Minibinder design against a peptidase inhibitor family I36 protein

The target was a peptidase inhibitor family I36 protein from Actinomycetes, possibly a single domain of it.

Target sequence: MRKVKMMRTAAALALAVGTMTAVTATQAQAAEAAASHGCPSGYVCAYPGAGWNGDRPSHKWYTYGAHNLSNMVGTYRLYNNQTGGATVRTCTGYNGTGCQGYLPAGWYIDKDMTPINSITLQP

Starting binder sequence: MKELLLKMRDEILKEIEEAEDFDQKIGLYFLDKADSLLPLFEKNGMGEEFEEFMKEVLKKVMKRMAQ

Structure prediction before any mutation:
């Protein structure tokens, strides 16, 4: 079961607030609350390059535990949009081995993912 | 060795409370610094203590970011 968390980073304030053109306030607010930079609430997302790639993540992960990576060469923006204080770690081995660092919920970093062979999501 | 590790834990928690101009880079620095102690805690049978330590580090970092 995945926890829901309300925590945001200051970087979320730089979210393209002006890009949301709501048809109705209720629908726009629900969509805004459900996703940030195209990353749905509760997910960890990765974007090629050192930006948001037009709010189109190339990778998304939801379930807790290890996720093996493939074809992630070069710099990605790793965005933790999980809830409940959940974190993500990057790991040089497969299956969540050789992990270092913790990226808190609501935060993002630009990281060279070339040596990274898995990530772990944890509550 | 266990006493030393608990002292290092307490020092890191204090440093988080005292750091000036706390931003995301400083927060990541402390998260990485605390995480670097994991092998020593595990080698000394202190895995549960490390889990609680990391929870506290995360809590304090997020509290500082909200200030």
């Amino acid at each position: 079961m995945r926890k829901v968390k309300m925590m945001r980073t200051a970087a979320a304030l730089a979210l393209a607030v002006g890009t949301m053109t709501a048809v109705t306030a209720t629908q726009a607010q629900a969509a805004e609350a459900a996703a940030s930079h195209g990353c749905p609430s509760g997910y960890v997302c990765a974007y090629p390059g050192a930006g948001w790639n037009g709010d189109r993540p190339s990778h998304k992960w939801y379930t807790y535990g290890a996720h093996n990576l493939s074809n992630m060469v070069g710099t990605y923006r790793l965005y933790n949009n999980q809830t409940g204080g959940a974190t993500v770690r990057t790991c040089t081995g497969y299956n969540g081995t050789g992990c270092q660092g913790y990226l808190p919920a609501g935060w993002y970093i630009d990281k060279d993912m070339t040596p990274i062979n898995s990530i772990t999501l944890q509550p | 060795m266990k006493e030393l590790l608990l002292k290092m834990r307490d020092e890191i928690l204090k440093e988080i409370e005292e750091a000036e101009d706390f931003d995301q880079k400083i927060g990541l620095y402390f998260l990485d610094k605390a995480d670097s102690l994991l092998p020593l805690f595990e080698k000394n049978g202190m895995g549960e203590e490390f889990e609680e330590f990391m929870k506290e580090v995360l809590k304090k970092v997020m509290k500082r970011m909200a200030q």

All structures and binding changes here were predicted by a computational model, and none was measured.

Predicted binding of the target after Q24R+D32A+V61E+M65Q deteriorated. The first two mutations lay in the binder's helix 2 and the others in helix 3. Neither this candidate nor the starting design could be placed reliably on the target, so no contact explained the drop. The starting design remained the baseline.

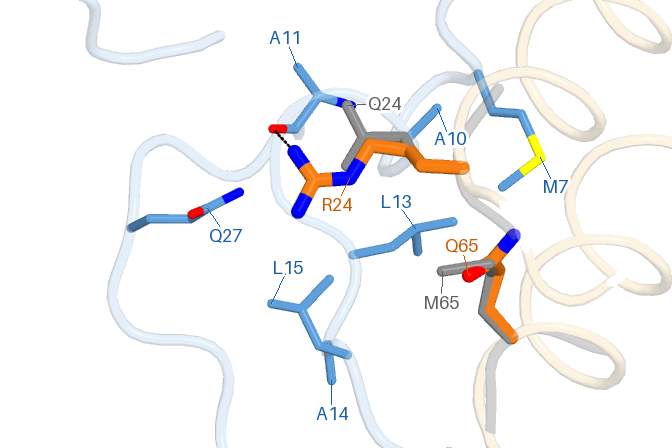
Q24R and M65Q near target Met7, Leu13 and Gln27, with the old binder laid onto the new pose, old side chains in gray, new ones in orange and target residues in blue. Throughout, dashed lines are the polar contacts of just the one model drawn; the description keeps to bonds found in a majority of the models.

Relative to the baseline, D35N lowered predicted affinity. It replaced a negative charge in helix 2 with a neutral amide of similar size. The binding position was still uncertain, which left the cause open, and Asp35 was kept.

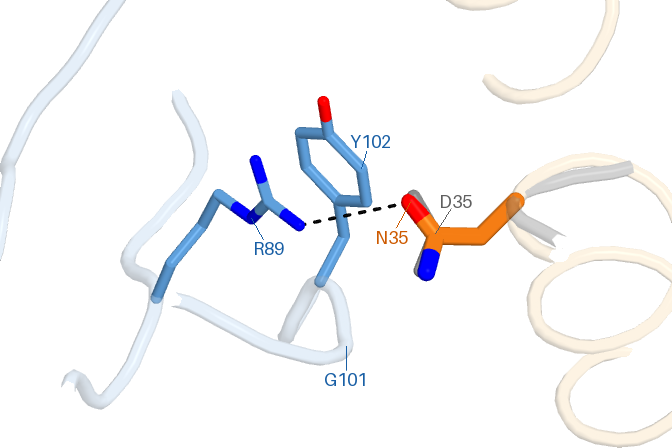
D35N near target Arg89, Gly101 and Tyr102, with the old binder laid onto the new pose.

As far as modelled binding went, L38R was beneficial. The binder now took up a defined position, with Arg38 in helix 2 hydrogen bonding to target Tyr102. That bond may have helped settle it, despite the nearby positive charge of target Arg89. This candidate became the baseline.

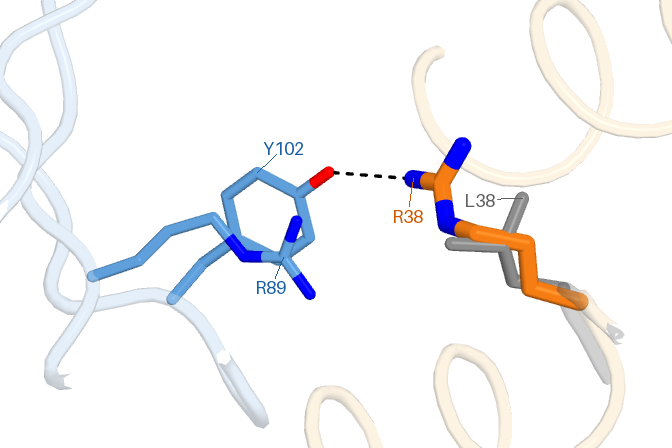
L38R with target Arg89 and Tyr102.

Computed binding improved after L31Q+D32E+M54T+L58F, and the binder shifted on the target. In helix 2, Leu31 had rested against target Pro104, whereas Gln31 hydrogen bonded to the backbone of target Tyr102. Position 32 lost its backbone hydrogen bond to target Gln100 and only grazed target Ile109. In helix 3, Thr54 gave up most of methionine's contact with target Tyr102, while Phe58 reached that ring and kept leucine's contacts with target Thr87 and Pro104.

Binder Asp35 left target Arg89 and Tyr102 for Gln100, and binder Glu51 took over the salt bridge to Arg89. Binder Arg38 bonded to the backbone of target Cys99, and binder Gln24 lost its bond to that of target Tyr108. An aromatic ring beside tyrosine and proline plausibly helped, but no single mutation could be credited. All four were carried forward.

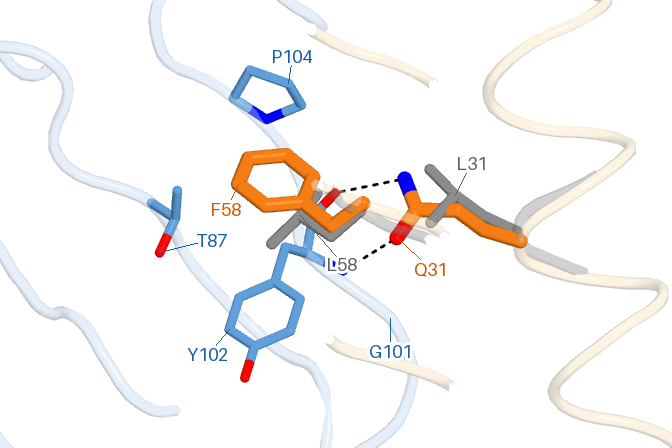
L58F and L31Q with target Thr87, Gly101, Tyr102 and Pro104, with the old binder laid onto the new pose.

Against this baseline, D23K reduced predicted affinity. Neither residue at this binder loop position made lasting contact with the target, although binder Lys55 lost its contact with target Tyr102. The charge reversal may have acted indirectly, for instance by unsettling the start of helix 2, where aspartate is generally favorable. Asp23 stayed.

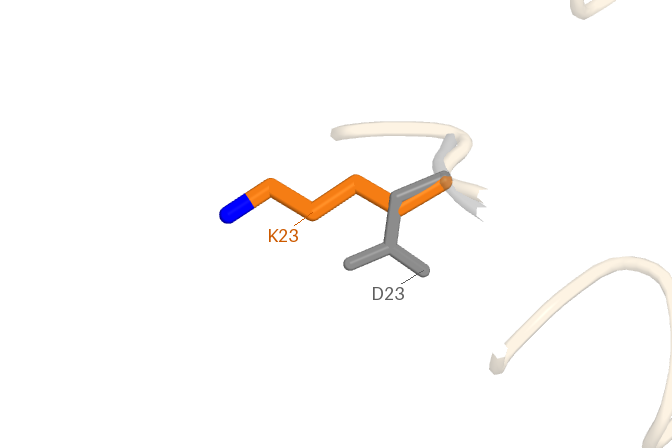
D23K, with no target residue close enough to be drawn.

For modelled binding, E32G+F58I+M62L+M65E was strongly detrimental, and the binder no longer docked reliably. In the baseline's helix 3, Phe58 had lain against target Thr87, Tyr102 and Pro104, Met62 against Pro104, and Met65 against Trp107. Reshaping that nonpolar face and adding a charge could have disrupted it. Glycine could also have weakened helix 2, where Glu32 had brushed target Ile109. The causes could not be separated, and the set was dropped.

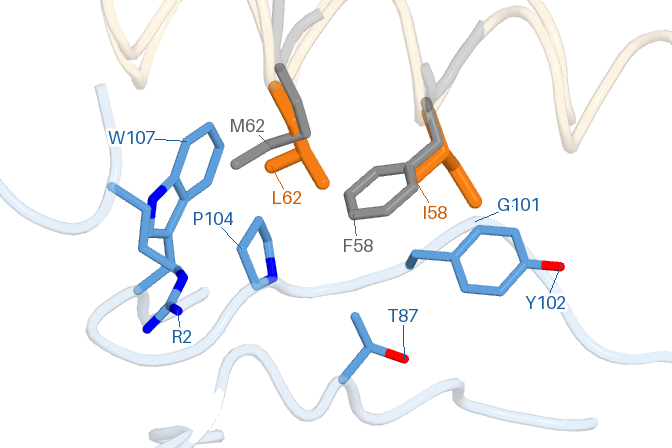
F58I and M62L near target Thr87, Tyr102, Pro104 and Trp107, with the variant laid onto the earlier design's pose.

Predicted binding after R38L remained comparable. Leucine lost the hydrogen bond to the backbone of target Cys99 and only skimmed target Thr92, Gly98, Cys99 and Gln100, but it removed the positive charge near target Arg89. Binder Glu32 and Val61 gained contact with target Ile109 and Trp107, respectively. Gains and losses may have cancelled, and the baseline kept Arg38.

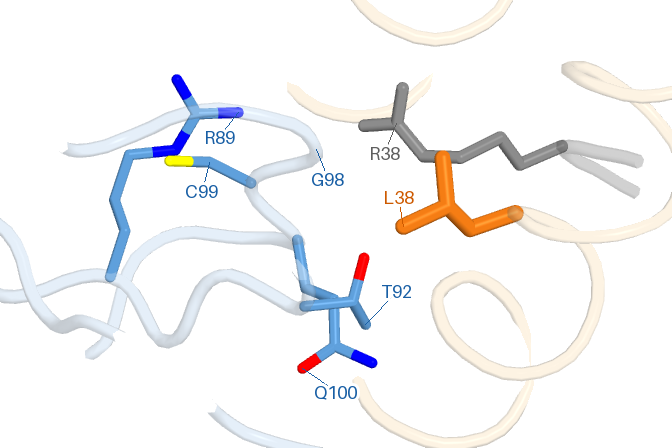
R38L with target Arg89, Thr92, Gly98, Cys99 and Gln100.

M65A kept computed affinity at about the baseline level. Alanine in helix 3 still touched target Trp107, now joined by binder Val61, so a long side chain seemed unnecessary here. The salt bridge from binder Glu51 to target Arg89 and the contact of binder Lys55 with target Tyr102 disappeared without a clear net cost. The mutation was not adopted.

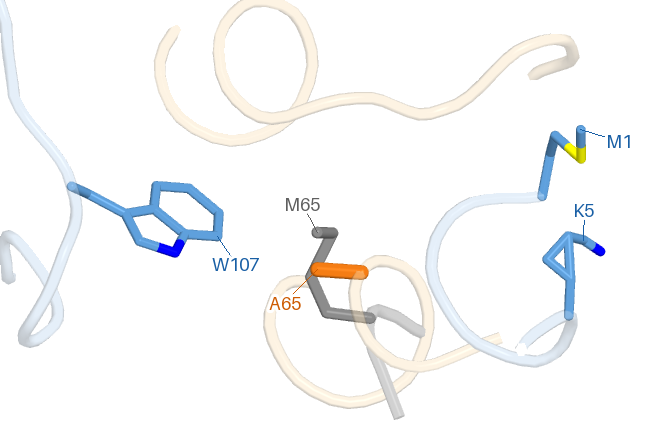
M65A with target Met1, Lys5 and Trp107.

In terms of predicted binding, G27A was beneficial. Gly27 in helix 2 had made no consistent contact, whereas the methyl group of alanine lay against target Trp107. It probably filled a small gap beside the indole ring, and alanine also favors a helix more than glycine does. Ala27 entered the baseline.

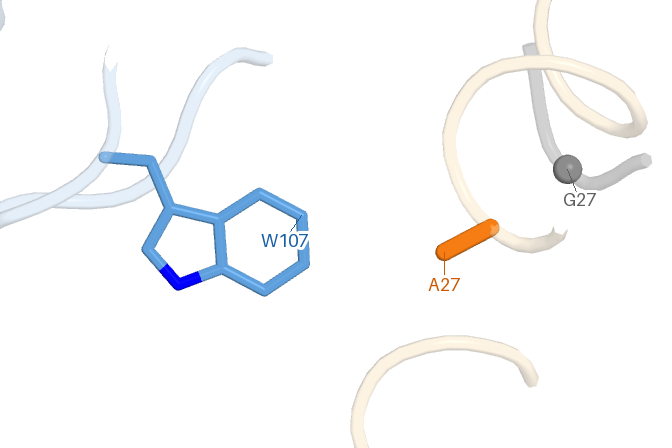
G27A with target Trp107.

Modelled binding improved after R38L was made on the baseline containing Ala27. Arginine's bond to the backbone of target Cys99 and its proximity to target Arg89 gave way to leucine nestling against target Gly98. Binder Glu32 gained contact with target Ile109 and a salt bridge to target Lys111, while binder Gln31 lost contact with target Gly101. The same mutation had been neutral before, so its value appeared to depend on the rest of the interface. Leu38, the starting residue, was restored.

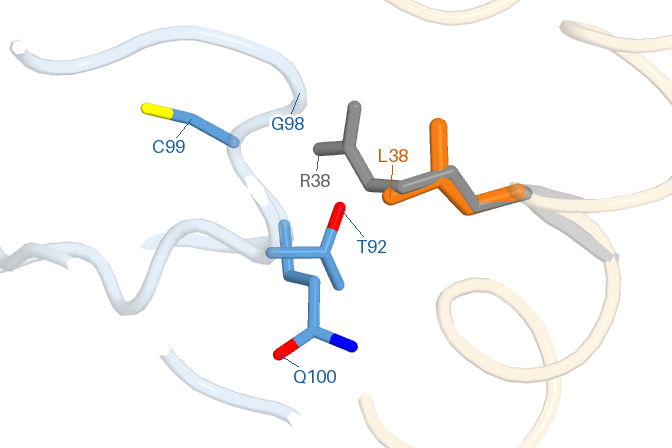
R38L with target Thr92, Gly98, Cys99 and Gln100, with the old binder laid onto the new pose.

Compared with the baseline, F50Y+V61I raised predicted affinity. In helix 3, Tyr50 only brushed target Cys99 and Gln100, as phenylalanine had, but Ile61 reached target Trp107, which valine had not consistently touched. Binder Asp35 gained a backbone hydrogen bond to target Gln100, and binder Leu38 also settled against that residue. Binder Lys55 and Met62 lost contact with target Tyr102 and Trp107, respectively. Isoleucine's extra carbon offered a plausible explanation, but neither mutation was tested alone. Both were carried forward.

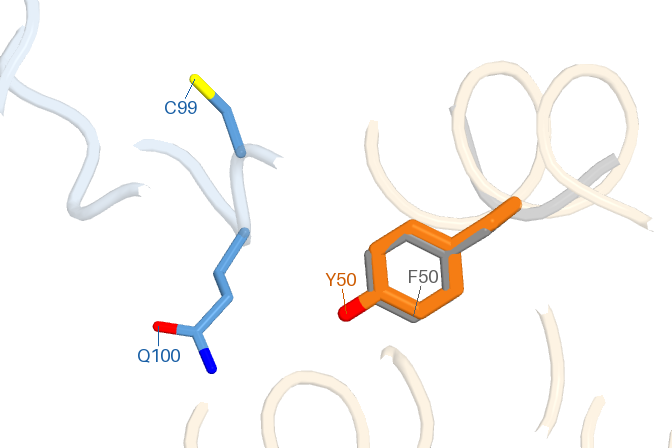
F50Y with target Cys99 and Gln100, with the old binder laid onto the new pose.

As far as computed binding went, L38V was strongly detrimental. Leucine had touched target Gly98 and Gln100, while valine touched only Gln100. Both leucine and arginine reach farther from the helix, so valine may have been too short for this target loop, and its branching near the backbone is also less suited to a helix. Leu38 stayed.

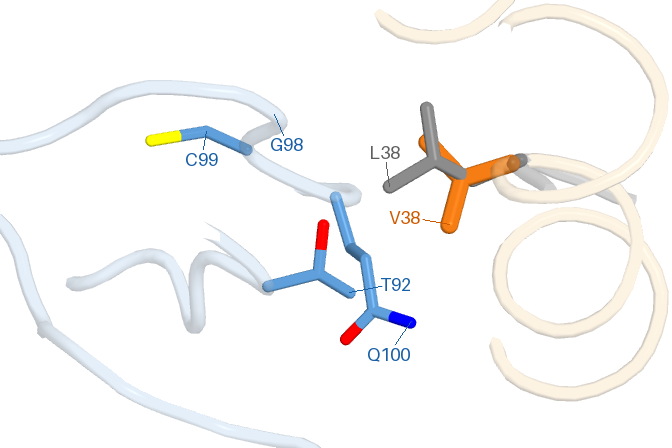
L38V with target Thr92, Gly98, Cys99 and Gln100.

Predicted binding after L28I was about unchanged. Both side chains lay against target Trp107 and Ile109 from helix 2, suggesting that this patch accepted either shape at the same nonpolar bulk. The baseline kept Leu28.

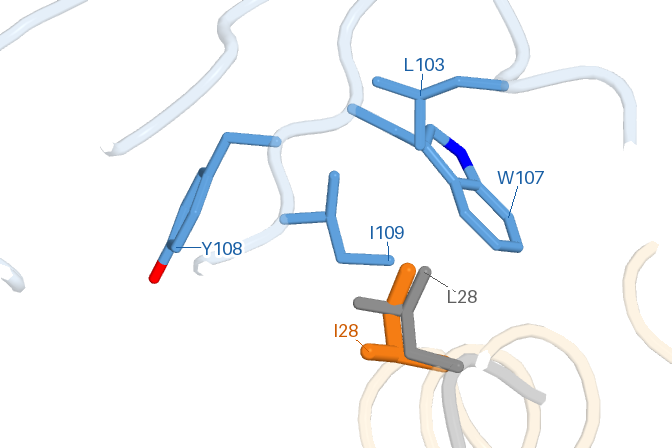
L28I with target Leu103, Trp107, Tyr108 and Ile109.

With the same baseline, T54N lowered modelled affinity. Threonine in helix 3 had lightly touched target Arg89, Gln100, Gly101 and Tyr102, and asparagine formed a hydrogen bond to the backbone of Gln100. However, binder Asp35 lost its backbone bond to target Gln100, binder Leu38 lost contact with the same residue, and binder Ile61 parted from target Trp107. The new bond apparently cost more than it supplied, and Thr54 was kept.

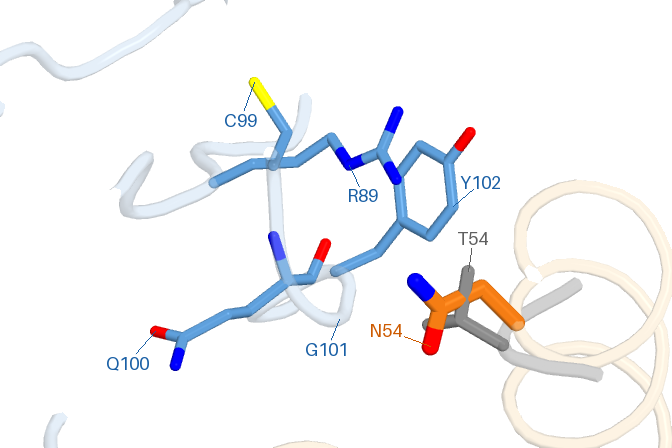
T54N with target Arg89, Cys99, Gln100, Gly101 and Tyr102.

For predicted binding, F22Y was detrimental. Neither ring in this binder loop held a contact with the target, yet binder Leu28 lost its contact with target Ile109. The added hydroxyl may have disturbed the binder's own packing, though the contacts did not establish this. Phe22 stayed.

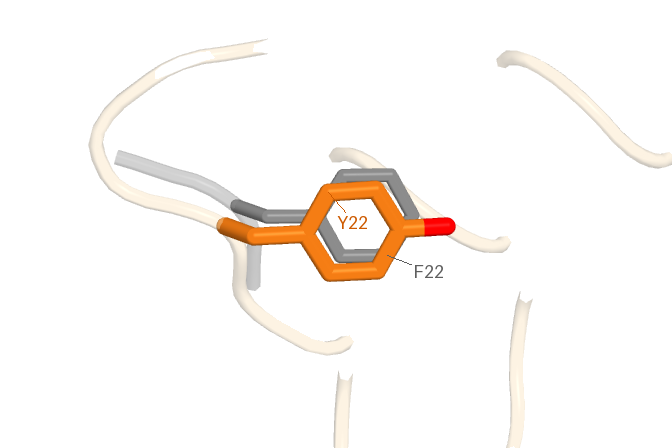
F22Y, with no target residue near enough to be shown.

Computed binding deteriorated sharply after Q24R+Y50K+E51A+T54E, and the binder's placement became uncertain. Gln24 in helix 2 had rested on target Trp107. In helix 3, Glu51 had paired with target Arg89, while Tyr50 and Thr54 had lightly touched the target loop around Gln100. Removing the salt bridge and introducing charges at the interface could each have contributed. None of the mutations was kept.

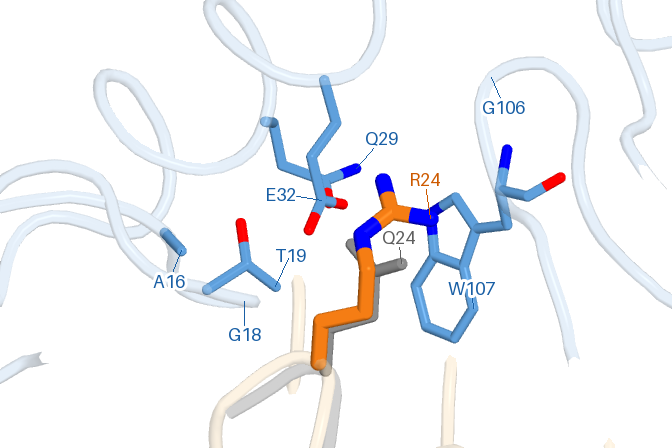
Q24R near target Gln29, Gly106 and Trp107, with the variant laid onto the earlier design's pose.

Relative to the baseline, L28A greatly lowered predicted affinity. Alanine retained contact with target Ile109 but no longer reached target Trp107, and binder Glu32 also lost contact with Ile109. Since isoleucine had been tolerated, the position seemed to need nonpolar bulk spanning both target residues. Leu28 was retained.

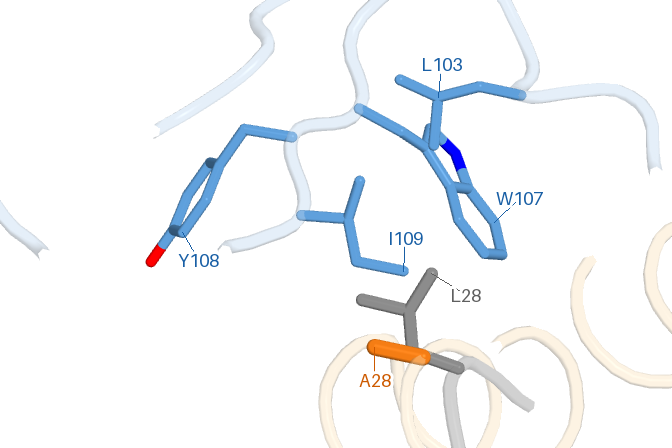
L28A with target Leu103, Trp107, Tyr108 and Ile109.

As far as modelled binding went, E51R+F58L was strongly detrimental, leaving no dependable docking position. Arginine put a positive charge where binder Glu51 had paired with target Arg89, and leucine removed the ring that had lain against target Thr87, Tyr102 and Pro104. Repulsion and poorer packing were both plausible, but their shares were unknown. The baseline was unchanged.

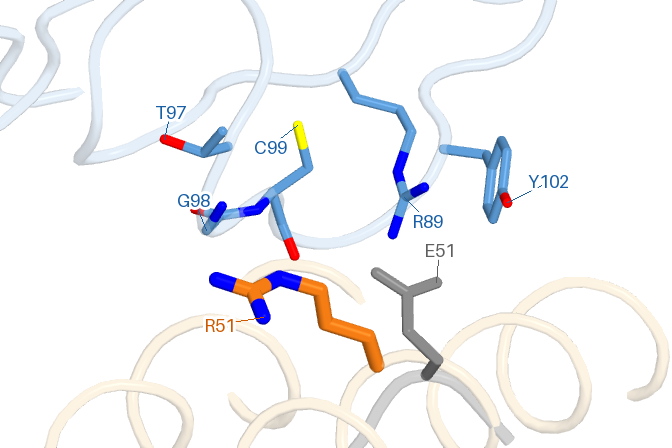
E51R near target Arg89, Gly98, Cys99 and Tyr102, with the variant laid onto the earlier design's pose.

The best design was the baseline established by F50Y+V61I, which differed from the start by G27A+L31Q+D32E+F50Y+M54T+L58F+V61I. Its predicted binding was far better than the starting design's, and its interface was modelled with confidence.

Final binder sequence: MKELLLKMRDEILKEIEEAEDFDQKIALYFQEKADSLLPLFEKNGMGEEYEEFTKEVFKKIMKRMAQ

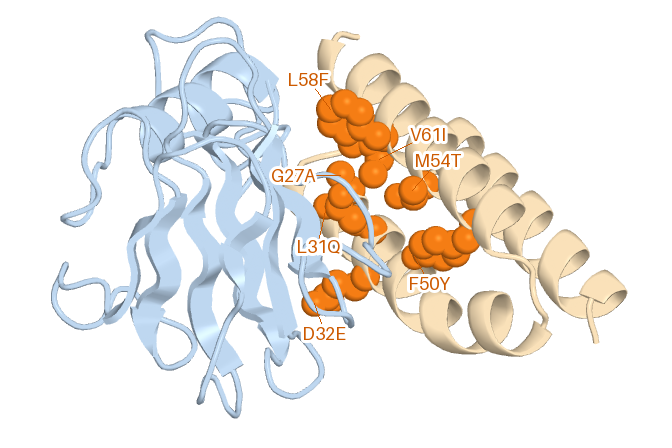
The whole final complex, with the target in pale blue, the binder in pale orange and side chains that differ from the start as orange spheres.

The predictions favored a largely nonpolar surround for target Trp107, supplied by binder Gln24, Ala27, Leu28, Ile61 and Met65. The clearest preferences were alanine over glycine at 27 and leucine or isoleucine at 28, bridging target Trp107 and Ile109, while 65 tolerated alanine. Binder Phe58 covered target Thr87, Tyr102 and Pro104, with binder Met62 also against Pro104. An aromatic ring at 58 appeared favorable, although it was only ever changed alongside other residues. At 38, the finished interface favored leucine reaching target Gly98 and Gln100.

The favored polar contacts were binder Gln31 with the backbone of target Tyr102, binder Asp35 with target Gln100, the Gly101 backbone and Lys111, and binder Glu51 with target Arg89, though one candidate lost that last salt bridge without clear cost. The predictions argued against shortening binder residues 28 or 38, against asparagine at 54 despite its new hydrogen bond, and against D23K and F22Y in the loop outside the interface. Less specifically, they disfavored combinations that removed Phe58 or Glu51 while adding charges to the binding face.